# Fitting a Minibinder to DNA-Damage-Inducible Protein D

The starting design was a 74-residue helical minibinder that laid its first helix against bacterial DNA-damage-inducible protein D. Structures and outcomes alike came from computation, and none was measured in an experiment.

Target sequence: MSDIQKYSERTFEDIKHVNEAAKMAGVETPQECAVFQNKGYQGLYGGLGVKEIHQRKGLKKSQKILDHMGSTELAANLFRATQTDEKLRRENIKGKEKANQTHFVVGKTVRDTIKKLGGTMPEDLPTPDESVGQLERKELKKLENKNKIK

Starting binder: MLTDDEKLDQLWDLAINFFGAETVADAVEFLFKNFGDPEKVAEYVAKQDFSPEEIAEIKAAFPEKFANIKFKNE

Here is the predicted structure of the unmutated complex.
């Protein structure tokens, strides 16, 4: 399993974990969860939500944005997710608007840190040529071919 | 205030990008479970730019809900 595949899986699980912390804060319905998640992306990506990021990457409707990030972009999203989870729990944040604002502020803080370091903004990082899923199928196919014995 | 299509976009994004739906049929099921108007869900799904393979998967999973629905790429 490549390092990119491992990061994508961890980031995806941490996004699920942040959803659980948001539910404890009062983000209850799926619609409210979608707004909550969009706030994190809007903070990190300078106002772009999931829909705009998906469009910017040129992805089909069924393709996952996390599968189409390089390691630098994935690391930023992982940090946003884990820091939001920690802040919601540490400060015992209650209320969906406060949870949303928390996610946005964390995302923006990560963005501002990248800017201070002179780094590339997440929306300007290159999208990999192949998805994590495509890389997994390619690696499985290589292993199957090596293991064929006549 | 969000339109129905905007709400359905948000639910779709949640299913695909946050809950990790394994197939398009799983994501469509999430829409039916979490949006209160199945006719609007079917109309929304049918107008998306799905491949013929994805359309076949959706129709196989929900034959009655899409029985009289023509997809964009059909």
């Amino acid at each position: 399993m490549s390092d990119i595949q491992k990061y994508s899986e961890r980031t995806f699980e941490d996004i699920k974990h942040v959803n659980e912390a948001a539910k404890m804060a009062g983000v209850e319905t799926p619609q409210e969860c979608a707004v909550f998640q969009n706030k994190g992306y809007q903070g990190l990506y300078g106002g772009l939500g999931v829909k705009e990021i998906h469009q910017r990457k040129g992805l089909k409707k069924s393709q996952k944005i996390l599968d189409h990030m390089g390691s630098t972009e994935l690391a930023a999203n992982l940090f946003r997710a884990t820091q939001t989870d920690e802040k919601l729990r540490r400060e015992n944040i209650k209320g969906k608007e406060k949870a949303n604002q928390t996610h946005f502020v964390v995302g923006k803080t990560v963005r501002d840190t990248i800017k201070k370091l002179g780094g590339t903004m997440p929306e300007d990082l290159p999208t990999p040529d192949e998805s994590v899923g495509q890389l997994e199928r390619k690696e499985l196919k290589k292993l199957e071919n090596k293991n064929k014995i006549k | 205030m969000l339109t129905d299509d905007e709400k359905l976009d948000q639910l779709w994004d949640l299913a695909i990008n946050f809950f990790g739906a394994e197939t398009v049929a799983d994501a469509v099921e999430f829409l039916f479970k979490n949006f209160g108007d199945p006719e609007k869900v079917a109309e929304y799904v049918a107008k998306q730019d799905f491949s013929p393979e994805e359309i076949a998967e959706i129709k196989a999973a929900f034959p009655e809900k899409f029985a009289n629905i023509k997809f964009k790429n059909e």

On one side, binder residues L11, L14 and F18 covered a largely nonpolar target surface that included P30, C33, A34 and Y41. On the other, binder D9, W12, Y44, Q48 and F50 surrounded K61, part of a target loop running from K60 to K64. Each step mutated the baseline, meaning the best design so far. All mutations were in the binder.

## The first helix and the residues around the target loop

Step 1 combined I16L+S51D+E54D. In the first helix, I16 had rested against target S62 and K64. The loop residue S51 had no lasting contact, and E54, in the fourth helix, hydrogen-bonded to target S62. Predicted binding was improved, and this design became the baseline. L16 and D54 kept their predecessors' contacts, while D51 formed a salt bridge with target K60. The new charge pair was a plausible cause, although the three effects could not be separated.

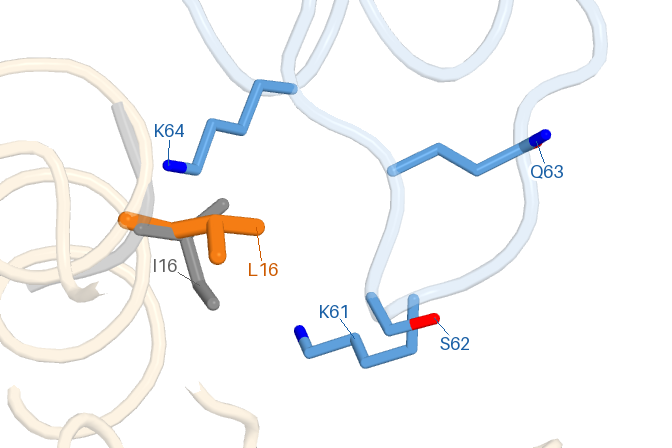
I16L beside target K61, S62, Q63 and K64, with the old side chain in gray, the new one in orange and target residues in blue. The close-ups each come from a single predicted structure, whose polar contacts are dashed; only those that persist from model to model count as bonds in the text.

Step 2 introduced Q10T+L11F+D49Q. Q10 had touched target A34, L11 had covered P30 and Q31, and the loop residue D49 had only grazed K61. The result was a predicted loss, so the baseline stood. T10 hardly reached the target, F11 retained only P30, and Q49 remained peripheral. Thinner packing along the helix may have been responsible.

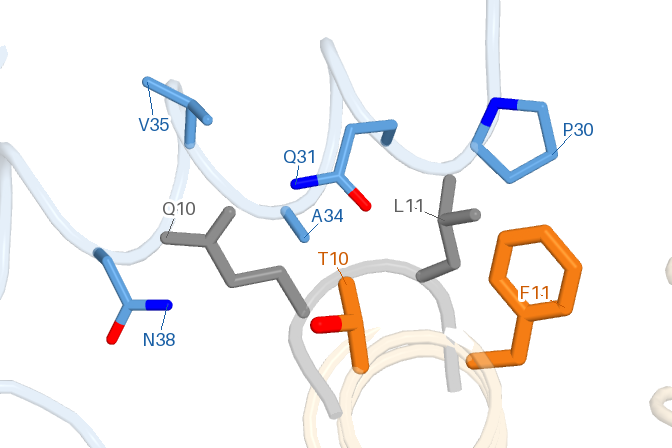
L11F and Q10T near target P30, Q31, A34, V35 and N38.

Step 3 made F18M+F30Y+F50P. F18 had nestled among target I15, Q37, Y41 and V50, F30 in the second helix had brushed P30, and the loop residue F50 had leaned on K61. Predicted binding was much weaker, and the set was discarded. The binder shifted, placing M18 against target P30, C33 and A34 and Y30 against P30. P50 made little contact, and binder D9 lost its salt bridge to target K51. Removing two aromatic supports may have unseated the interface.

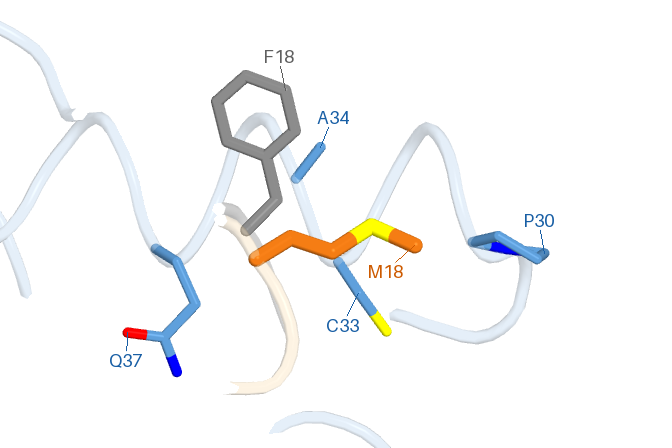
F18M with target P30, C33, A34 and Q37, the old binder laid onto the new pose.

Step 4 tested F50L alone, replacing the ring beside target K61. It came out behind in the prediction and was dropped. Leucine still touched K61, but binder L11 lost contact with target Q31. A flat ring probably supported the lysine's long hydrocarbon chain better.

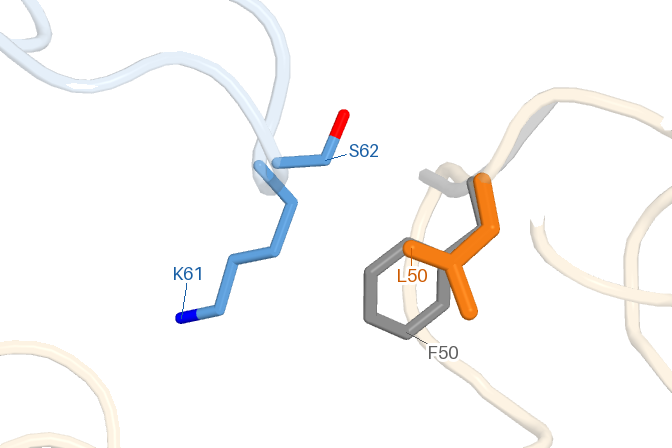
F50L beside target K61 and S62.

## The middle and start of the first helix

Step 5 was D13Y, at a position where aspartate had touched only target V50. This gave a predicted gain and was carried forward. Tyrosine lay against target V50, K51 and H54 and hydrogen-bonded to K61. Its ring apparently filled space beyond the aspartate's reach while still offering a polar tip to the lysine.

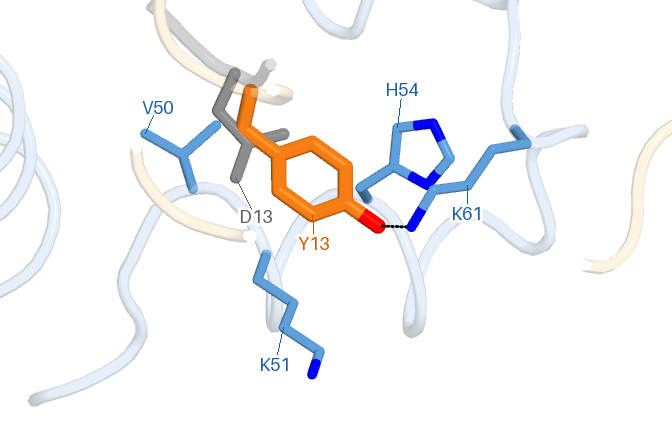
D13Y among target V50, K51, H54 and K61.

In step 6, L14I altered the side chain covering target P30, C33 and A34. Predicted binding was reduced, and leucine stayed. Isoleucine reached target Q37 but left P30, and binder K7 lost its packing against target Q31. Branching next to the backbone may have been awkward so close to the target helix.

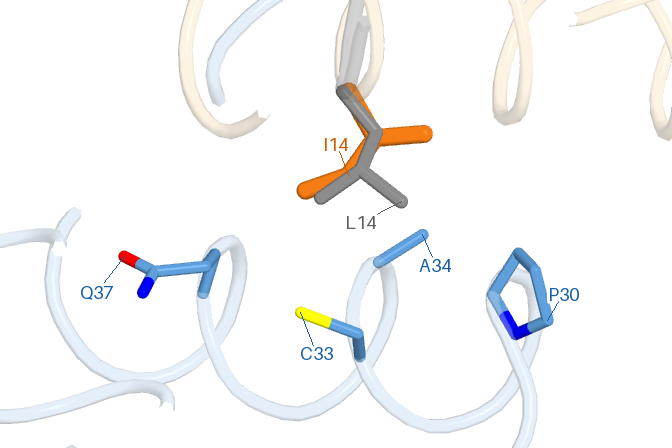
L14I facing target P30, C33, A34 and Q37.

Step 7 tried K7R. K7 had rested on target Q31 and hydrogen-bonded to it through the binder's backbone. Predicted binding was essentially unchanged, so the baseline kept lysine. Arginine preserved both interactions, as suited another long, flexible, positive side chain.

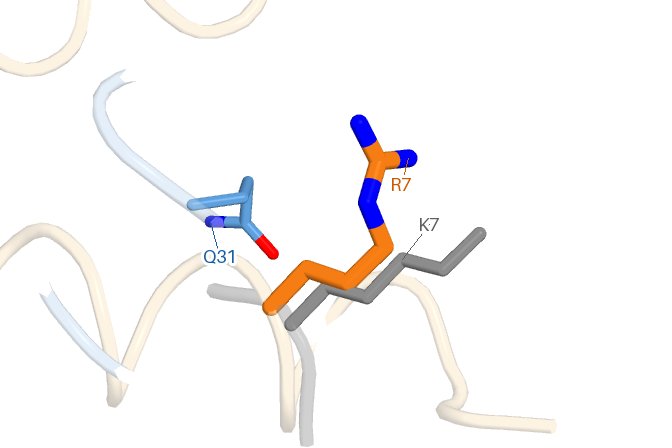
K7R next to target Q31.

Step 8 joined D9E+N17Q+E22R. D9 had formed salt bridges with target K51 and K61, N17 had hydrogen-bonded to the backbone of target I65, and the loop residue E22 had skimmed K64. The combination was expected to reduce affinity and was set aside. E9 kept both bridges, R22 stayed marginal, and Q17 added contacts, including a hydrogen bond to the target's Q63 backbone. However, hydrogen bonds from binder K7 to target Q31 and from binder Q48 to target K61 disappeared. The longer side chains may have gained locally at the expense of the overall fit.

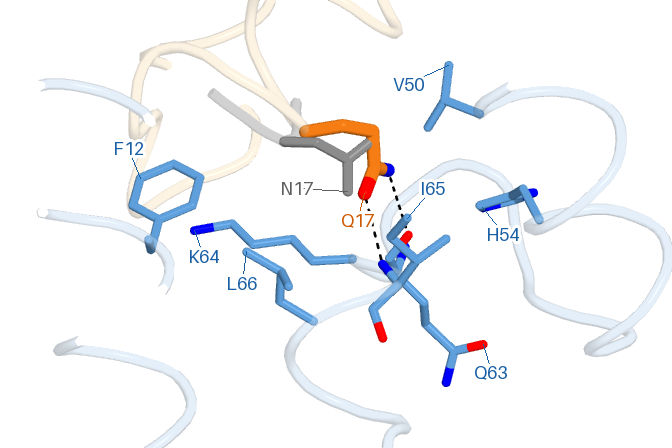
N17Q surrounded by target F12, V50, H54, Q63, K64, I65 and L66.

Step 9, K7Y, returned to the lysine on target Q31. Predicted binding was weaker, and the mutation was not kept. Tyrosine still touched Q31, but the backbone hydrogen bond vanished, as did packing of binder L11 on target Q31 and binder F30 on target P30. The stiff ring seemed to disturb an arrangement that arginine had preserved.

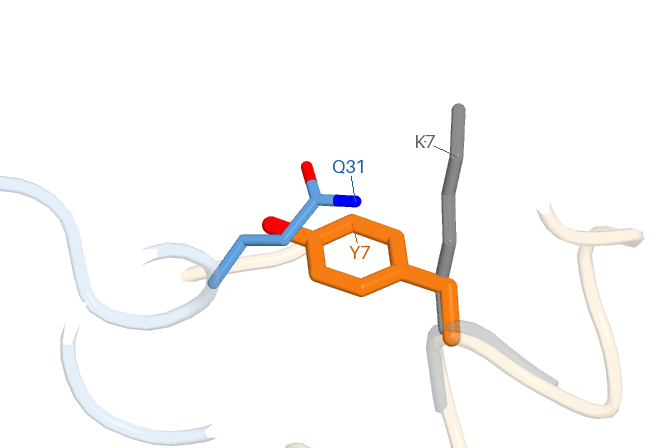
K7Y next to target Q31.

## Contacts with the target's lysines

Step 10 made W12I. The tryptophan had lain against target K61 and hydrogen-bonded to its backbone. A large predicted loss followed, and W12 was retained. Isoleucine still touched the lysine, but its side chain could not donate a hydrogen bond. Both the indole NH and the broad ring had probably helped hold the target loop.

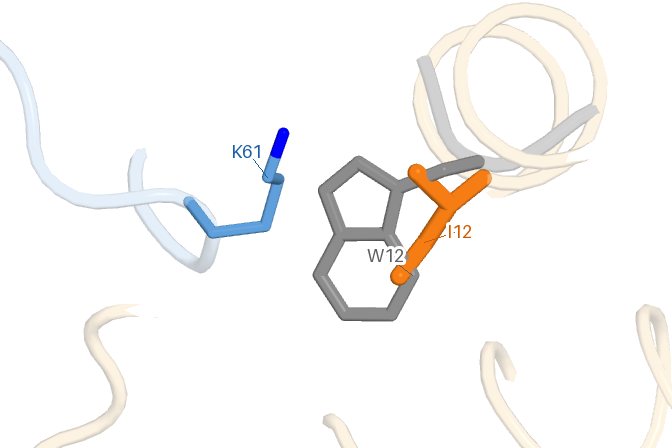
W12I beside target K61.

Step 11, D9Y, replaced the acid bridging target K51 and K61. It came out far behind in the prediction and was rejected. Tyrosine touched both lysines and target V50, but the salt bridges were gone, along with the hydrogen bonds of binder K7 and D54. Packing apparently could not substitute for a negative charge between two positive ones.

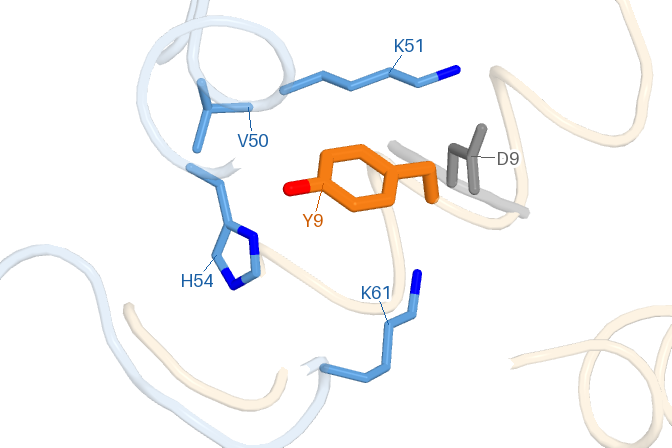
D9Y among target V50, K51, H54 and K61.

In step 12, L16M changed the residue lying along target S62, Q63 and K64. The prediction was about level, so leucine remained. Methionine gave up Q63 but gained a hydrogen bond from its backbone to K64, suggesting that either nonpolar side chain could serve.

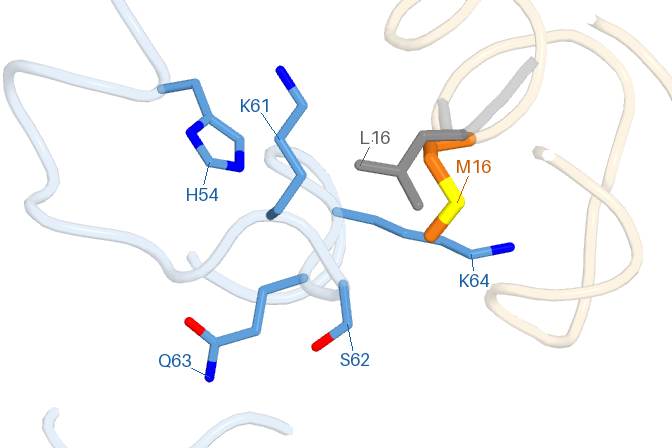
L16M near target H54, K61, S62, Q63 and K64.

## Side-chain size along the helical face

Step 13, L14G, removed the side chain over target P30, C33 and A34. This was expected to enhance affinity, and it entered the baseline. Glycine made no lasting contact, but its neighbors rearranged. Binder F19 now reached target P30, binder F18 gained target A34 while leaving I15, and binder N17 met target V50. Although glycine usually destabilizes a helix, here it seemed to make room for better packing by other residues. Isoleucine had offered no such space.

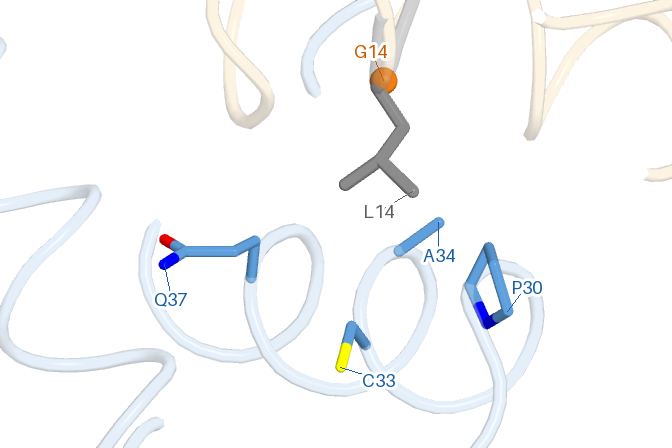
L14G facing target P30, C33, A34 and Q37.

Step 14 applied Q10G to a glutamine that by then only brushed target Q31, A34 and V35. Predicted binding showed no clear change, and Q10 stayed. Glycine remained faintly in contact with A34, and binder D9 lost its bridge to target K61. The glutamine probably contributed little, and removing it produced no new packing.

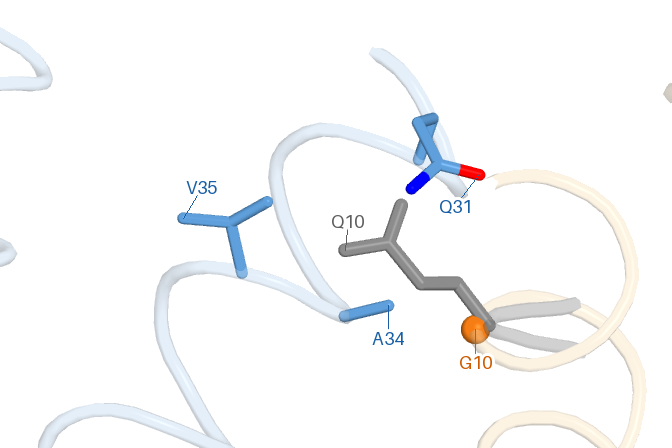
Q10G near target Q31, A34 and V35.

Step 15 was Y13W, enlarging the ring that touched target V50, K51 and H54 and hydrogen-bonded to K61. The outcome was a predicted loss, leaving tyrosine in place. Tryptophan contacted all four residues but lacked the hydrogen bond, which suggested that the hydroxyl mattered more than extra surface.

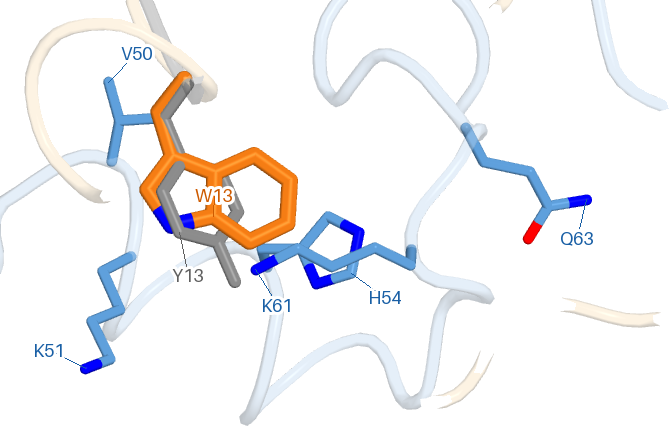
Y13W among target V50, K51, H54, K61 and Q63.

Step 16 made N17L. The asparagine had touched target V50 and hydrogen-bonded to the backbone of I65. Predicted binding was greatly reduced, and N17 was kept. Leucine packed against target V50, I65 and L66 but could not form that bond, and binder Y13 also lost its bond to target K61. Covering a polar backbone group without giving it a partner was probably costly.

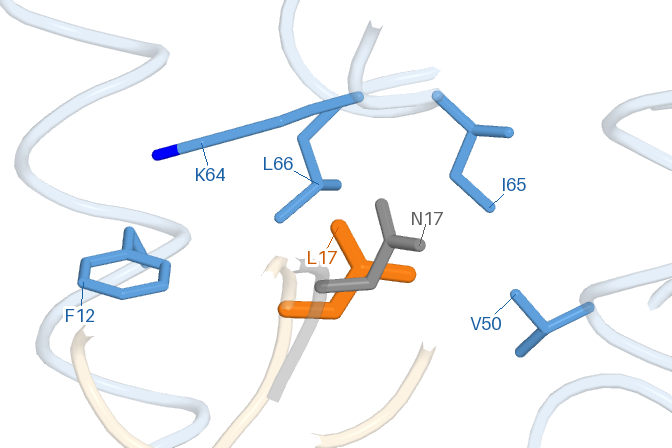
N17L near target F12, V50, K64, I65 and L66.

Step 17 combined L11G+G20W+V24L. L11 had covered target P30 and Q31, the loop residue G20 had just reached F12, and V24 in the second helix had touched S62. The design came out behind in the prediction and was abandoned. W20 found target I15, K16 and L66, but G11 lost its contacts and L24 largely left S62. The losses may have outweighed the new packing, though no single mutation could be blamed.

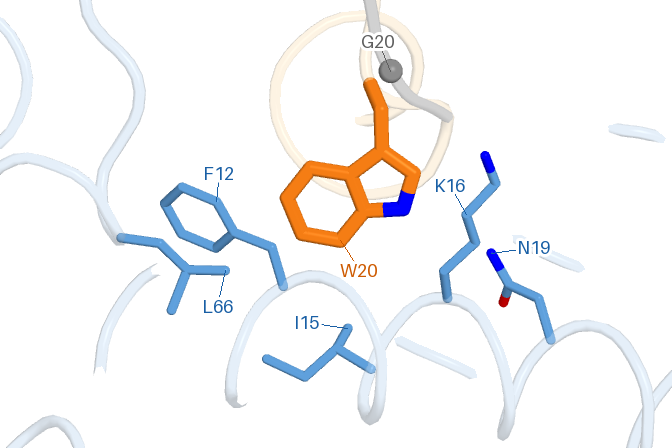
G20W near target F12, I15, K16, N19 and L66.

Step 18, L11Y, changed only the leucine on target P30 and Q31. Predicted binding was about the same, so the baseline held. Tyrosine kept both contacts, and binder F19 gained target A34. The site evidently had room for a ring but drew no clear benefit from it.

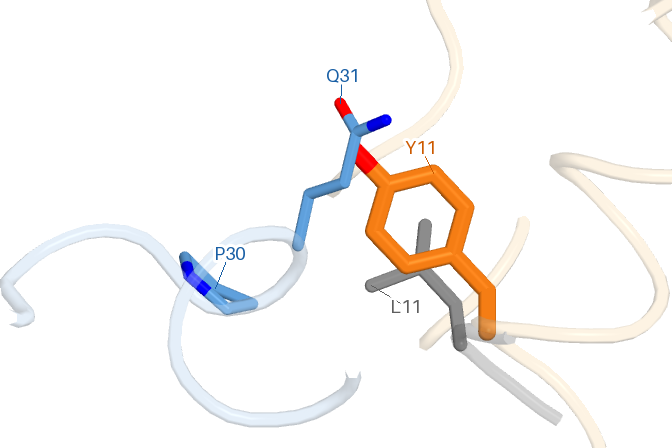
L11Y against target P30 and Q31.

Step 19, N17F, again replaced the asparagine bonded to the target's I65 backbone. Predicted binding was far weaker, and the mutation was discarded. Phenylalanine touched target V50, H54, K64 and I65, yet the hydrogen bonds from binder positions 17 and 13 were both lost. As with leucine, nonpolar contact seemed a poor exchange for them.

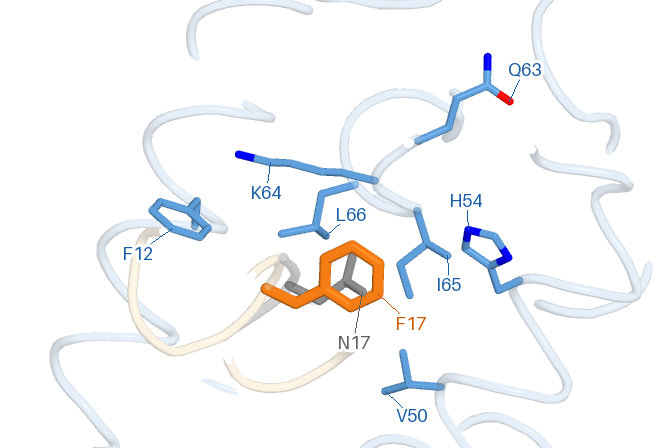
N17F surrounded by target F12, V50, H54, Q63, K64, I65 and L66.

## The whole interface

The best design emerged from step 13 and carried D13Y+L14G+I16L+S51D+E54D. It showed a large predicted gain over the start, and its interface was modelled with confidence.

Final binder: MLTDDEKLDQLWYGALNFFGAETVADAVEFLFKNFGDPEKVAEYVAKQDFDPEDIAEIKAAFPEKFANIKFKNE

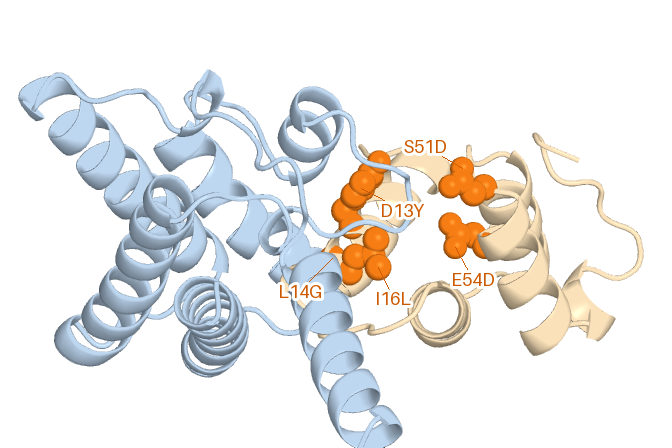
The final complex, with the target in pale blue, the binder in pale orange and side chains that differ from the start as orange spheres.

Around the target's lysines, the predictions favored a combination of charge, aromatic packing and hydrogen bonds. That meant an acid at binder position 9 between target K51 and K61, with binder W12, Y13 and F50 enclosing K61. Binder D51 paired with target K60, although its benefit was never isolated. Position 17 was best served by asparagine bonded to the target's I65 backbone.

On the nonpolar surface, the predictions favored glycine at binder position 14, leaving room for F18 and F19 to cover the target. Position 7 tolerated lysine or arginine, position 11 leucine or tyrosine, and position 16 leucine or methionine. They disfavored isoleucine at 14, tyrosine at 7, a smaller side chain at 50 and, above all, exchanging the salt bridges or hydrogen bonds at 9, 12 and 17 for packing alone.